Designing a minibinder against the endoribonuclease YbeY

This site on bacterial YbeY asks a binder to solve two chemical problems at once. Its exposed strands carry acidic and small polar side chains, which are costly to bury without a partner, while nearby aromatic rings call for nonpolar packing. The starting minibinder, 82 residues long, meets this surface with its first helix and a loop.

Target sequence: MTLWKKSTRLLANKIRHNSLNINLEVNNKTQSPLADDFFVLVAEKTIAAAGYEFLQDKEISISVALVSEEEMQKLNNEYRQKDSTTDVLSFCEYESMKELKNVSEPEIFLGELILCYDDISKYAKEKQIELQGEVVNVTSHGVLHLLGFEHGDKMFALQDQVVNKI

Starting binder sequence: MSEFGGLSPKEFVYLARGLVRMAKRARRKGERPNLNFPPAGFTPEEAEAAIAKMRSMPPEEKEALAARYNVDDLLRQIAELL

All structures here are modeled, so every effect on binding is a prediction and not a measurement. Each design mutates the incumbent, meaning the best design so far.

1. Consider Y14W with F42W, a pair predicted to worsen binding greatly. In the starting binder, Tyr14 on the first helix lies against the target's Glu25, Val26, Asn27, Ser63 and Val64, and hydrogen bonds to Glu112 and the Val64 backbone. The binder's loop residue Phe42 rests on the target's Asn27 and Lys29. With both tryptophans, no reliable binding arrangement emerges. An indole may be too bulky for the tyrosine's place, but the two mutations cannot be judged separately.

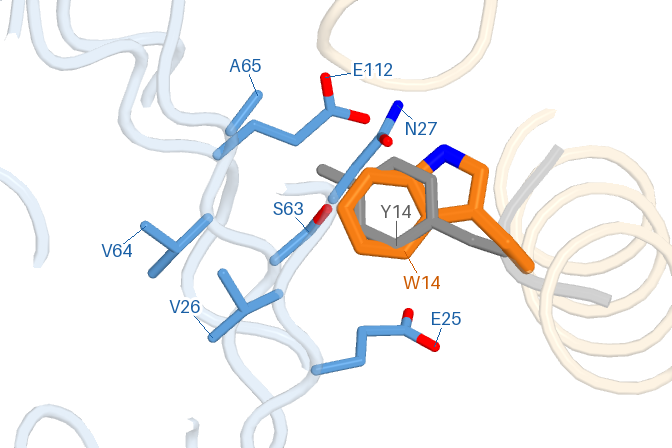
Y14W near target Glu25, Asn27, Ser63, Val64 and Glu112, with the old side chain gray, the new one orange and target residues blue. Only one of the repeated predictions is pictured each time, with dashes for its possible hydrogen bonds; a bond that most other predictions lack is treated as absent in the text.

2. The change is A40M, and the predicted hold on the target is looser. Ala40, in the binder's loop, touches the target's Ile114, and methionine reaches Tyr79, Phe91 and Glu112 as well. The binder's Gly41 gains a backbone hydrogen bond to target Lys29, but its Glu11 loses a salt bridge to that lysine and its Phe42 loses its packing. The added contacts seem not to repay the disturbance around them.

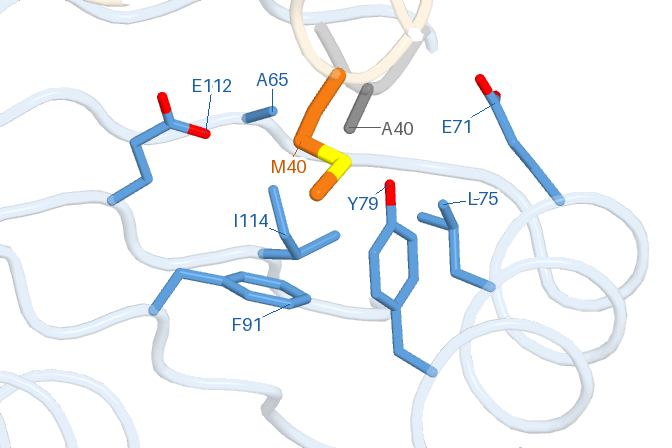
A40M with target Tyr79, Phe91, Glu112 and Ile114.

3. The computed effect of R21T on binding is severely detrimental. Arg21, on the binder's first helix, hydrogen bonds to target Ser63 and lies against target Phe109, whereas the threonine variant cannot be placed with confidence. Arginine offers a long nonpolar stem and a polar tip, and threonine probably lacks the reach to replace either.

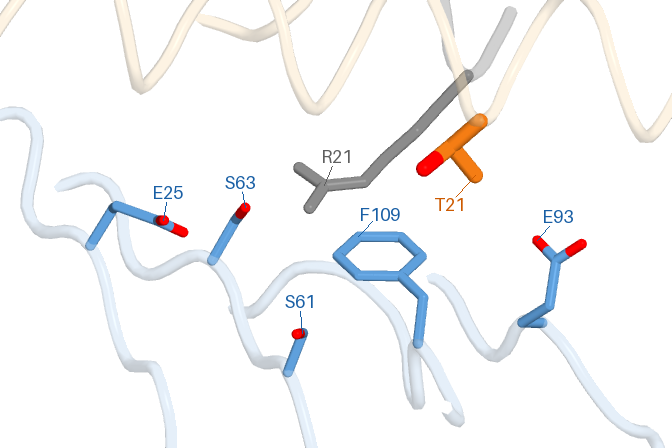
R21T with target Ser61, Ser63, Glu93 and Phe109.

4. Adding F37R and A40P to the binder is expected to make binding tighter. In the loop, Phe37 leans on target Glu78, while Arg37 finds no lasting partner. Pro40 exchanges alanine's contact with target Ile114 for the rings of Tyr79 and Phe91. The binder's Gly41 gains a backbone hydrogen bond to target Lys29, although its Phe42 loses its packing and its Tyr14 loses the bond to target Val64. Proline suits aromatic faces and may stiffen the loop, but either mutation could supply the gain. Both enter the new incumbent.

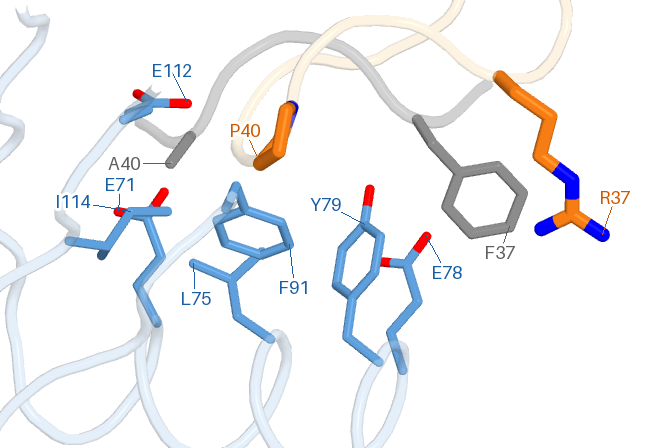
A40P and F37R with target Glu78, Tyr79, Phe91 and Ile114.

5. Relative to the incumbent, Y14L with R37V makes a far poorer predicted binder, with no dependable bound position. Leucine lacks the flat ring that the binder's Tyr14 lays across the target's strands, and the hydroxyl needed to bond with target Glu112. Since the binder's Arg37 has no stable contact to lose, Y14L is the likelier cause, though it is not tested alone.

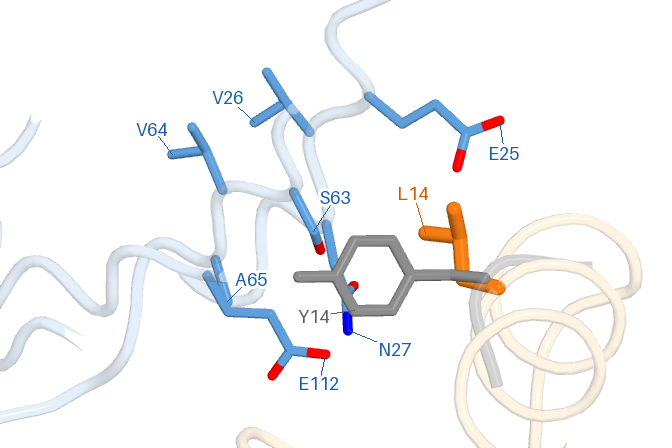
Y14L with target Glu25, Val26, Asn27, Val64 and Glu112.

6. Where K10E is made, predicted affinity falls sharply. Lys10, on the binder's first helix, forms a salt bridge with target Asp36, and the glutamate variant has no well-defined complex. Reversing the charge presumably turns attraction into repulsion.

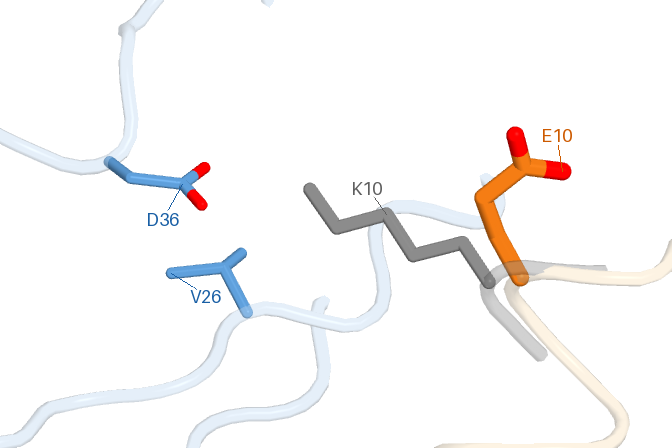
K10E with target Val26 and Asp36.

7. Consider G18L, which is predicted to improve binding. Gly18, on the binder's first helix, makes no persistent contact, while leucine just brushes the target's Ser63, Phe109 and Glu112. The binder's Arg21 gains a hydrogen bond to target Ser61, and its Gly41 loses the bond to target Lys29. Such light contact may be only part of the explanation, since leucine also favors a helix far more than glycine does. Leu18 is carried forward.

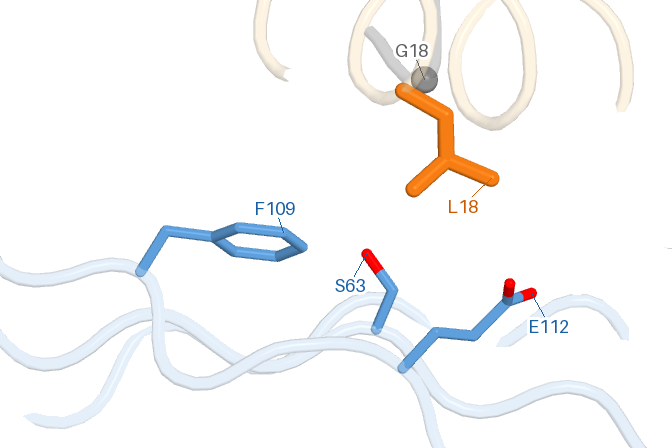
G18L with target Ser63, Phe109 and Glu112.

8. The change is E11R, and the modeled grip on the target loosens. Glu11, on the binder's first helix, only grazes the target's Asn27 and Lys29, whereas arginine lies against Asn27 and hydrogen bonds to it. These contacts do not explain the decline, though a positive charge near target Lys29 may be unfavorable.

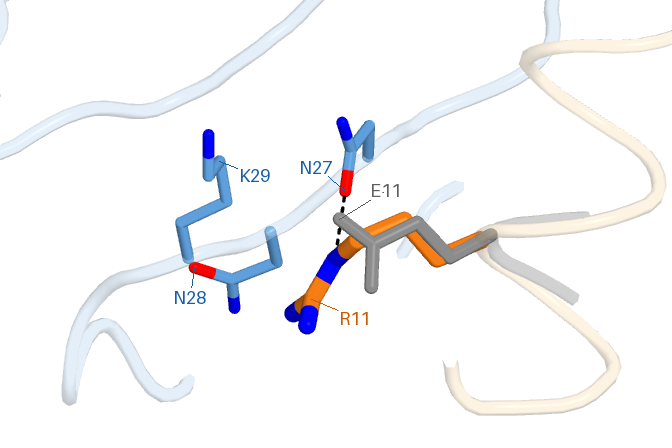
E11R with target Asn27, Asn28 and Lys29.

9. The predicted effect of R21V on binding is strongly detrimental. The incumbent's Arg21 hydrogen bonds to the target's Ser61, pairs with Glu107 and rests on Phe109. With valine, no convincing complex forms. Like threonine, valine is short and branched close to the backbone, so lost reach is a plausible cause in both cases.

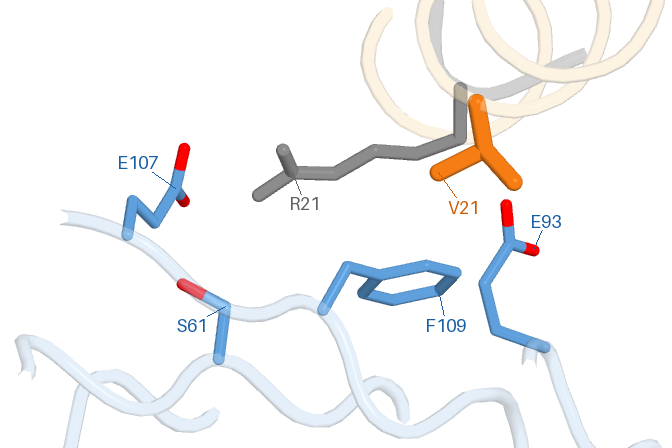
R21V, laid onto the earlier design's pose, with target Ser61, Glu93, Glu107 and Phe109.

10. Adding G41K to the binder is expected to make binding much weaker. Gly41, in the loop, sits lightly against the target's Lys29, Glu71 and Leu75. Lysine presses on target Val67 and Glu71, and the binder's Pro40 gains contact with target Ile114. On the binder's helix, however, Lys10 loses its salt bridge to target Asp36 and Arg21 its hydrogen bond to target Ser61. Making room for a side chain here may shift the whole binder.

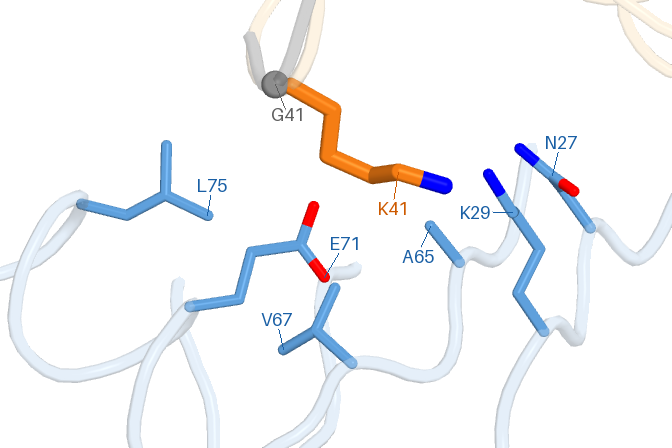
G41K with target Lys29, Val67, Glu71 and Leu75.

11. Relative to the incumbent, S56A gives a roughly equivalent predicted binder. Neither serine nor alanine at this position on the binder's second helix keeps contact with the target, so the hydroxyl appears to matter little. The incumbent retains Ser56.

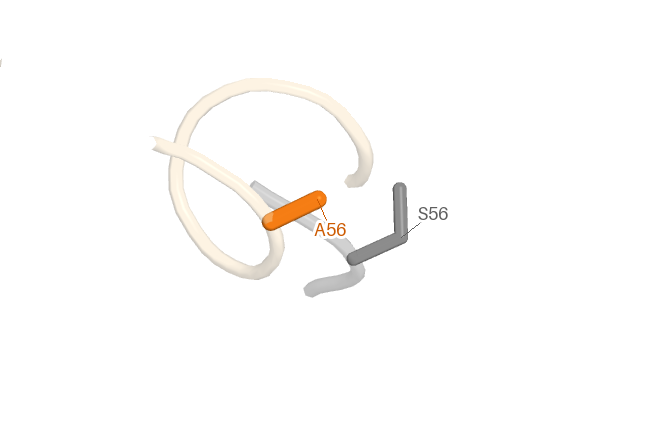
S56A, with no target residue close enough to be drawn.

12. Where R17Y and F42H are made, computed affinity drops steeply. Arg17, on the binder's first helix, lies along target Glu25 and forms a salt bridge with it, while the binder's Phe42 now only skims target Asn27. The double mutant has no trustworthy placement. Tyrosine cannot replace the charge pair, which makes R17Y the stronger suspect, but histidine may contribute.

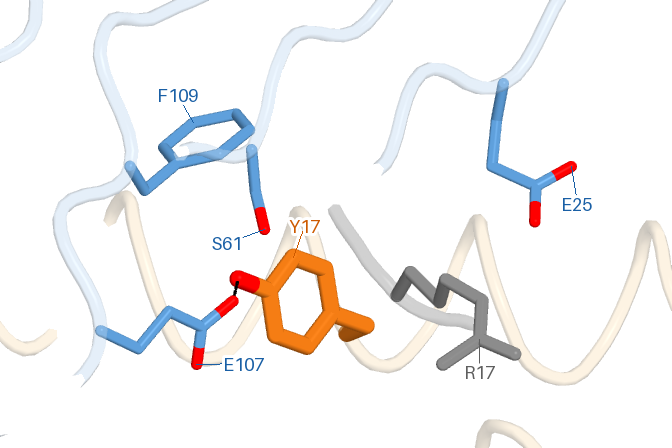
R17Y with target Glu25, Ser61, Glu107 and Phe109.

13. Consider F42V, which improves binding in the prediction. Phenylalanine's marginal contact with target Asn27 disappears, and valine finds no steady partner. Elsewhere, the binder's Leu18 and Pro40 settle against target Glu112. Its Tyr14 gives up a hydrogen bond to that glutamate and exchanges packing against target Ser63 for a hydrogen bond to it, while its Arg21 loses the bond to target Ser61. Removing a bulky, little-used ring from the loop may let the rest of the interface seat better. Val42 joins the incumbent.

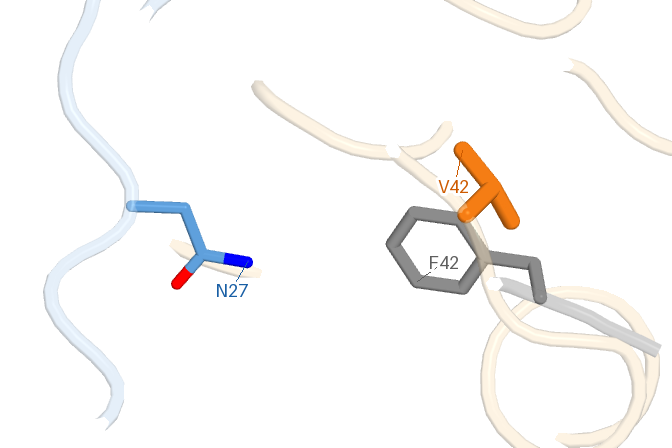
F42V with target Asn27.

14. The changes are R21F and P39N, and the predicted hold is looser. Phe21 lies against the target's Ser61, Glu107 and Phe109 but cannot keep arginine's salt bridge to Glu107. In the binder's loop, Pro39 lightly touches target Tyr79 and Glu112, whereas Asn39 packs against Glu112. The binder's Tyr14 and Leu18 gain packing, and its Glu46 no longer sits near the like-charged target Glu71, yet Tyr14 loses its hydrogen bonds to target Ser63 and the Val64 backbone. The lost polar contacts seem to outweigh the gains, though neither mutation is isolated.

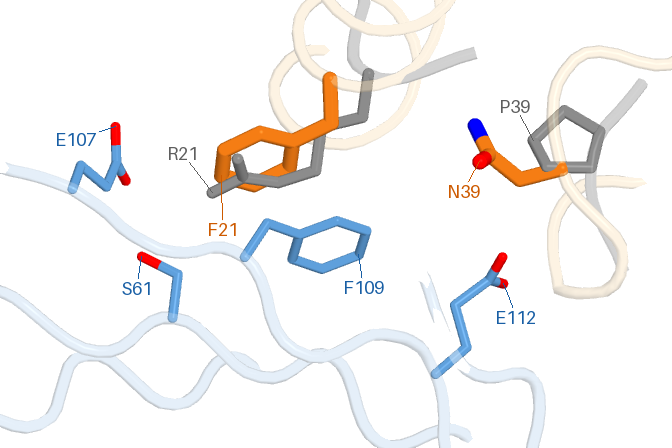
R21F and P39N with target Ser61, Glu107, Phe109 and Glu112.

15. The computed effect of Y14R with P40V is highly detrimental. The incumbent's Tyr14 covers the target's Glu25 through Asn27 and bonds to Ser63 and the Val64 backbone, while its Pro40 nestles against target Tyr79, Phe91 and Glu112. With both replaced, the bound arrangement becomes uncertain. Flexible arginine may be a poor substitute for a flat ring, and valine may reshape the loop, but their shares of the loss are unknown.

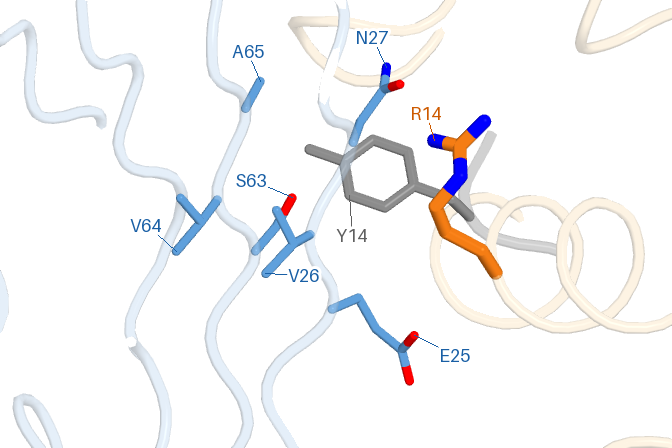
Y14R with target Glu25, Val26, Asn27, Ser63 and Val64.

The best design overall is design 13, which carries G18L, F37R, A40P and F42V. It is predicted to bind far better than the start, with a confidently modeled interface.

Final binder sequence: MSEFGGLSPKEFVYLARLLVRMAKRARRKGERPNLNRPPPGVTPEEAEAAIAKMRSMPPEEKEALAARYNVDDLLRQIAELL

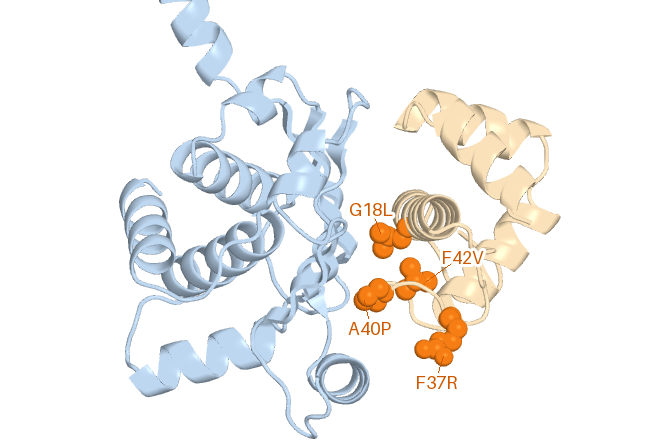
The final complex, with the target pale blue, the binder pale orange and the side chains that differ from the start as orange spheres.

Against this target, the predictions favor a helix with long, positive side chains facing the acidic surface. The binder's Lys10 pairs with target Asp36, Arg17 with target Glu25, and Arg21 with target Glu107, while its Arg25 and Arg28, neither mutated here, pair with target Glu93. On the same helix, they favor tyrosine at position 14 for packing and hydrogen bonding, although its replacements all come with a second mutation, and leucine over glycine at 18.

In the binder's loop, the favored combination is proline at 40 against target Tyr79 and Phe91 (introduced together with Arg37), glycine at 41, whose backbone bonds to target Glu112, and the smaller valine in place of phenylalanine at 42. The predictions discourage reversing the charge at binder position 10 or 11, shortening Arg21, and placing methionine at 40 or lysine at 41, where new local contacts come with losses elsewhere in the interface.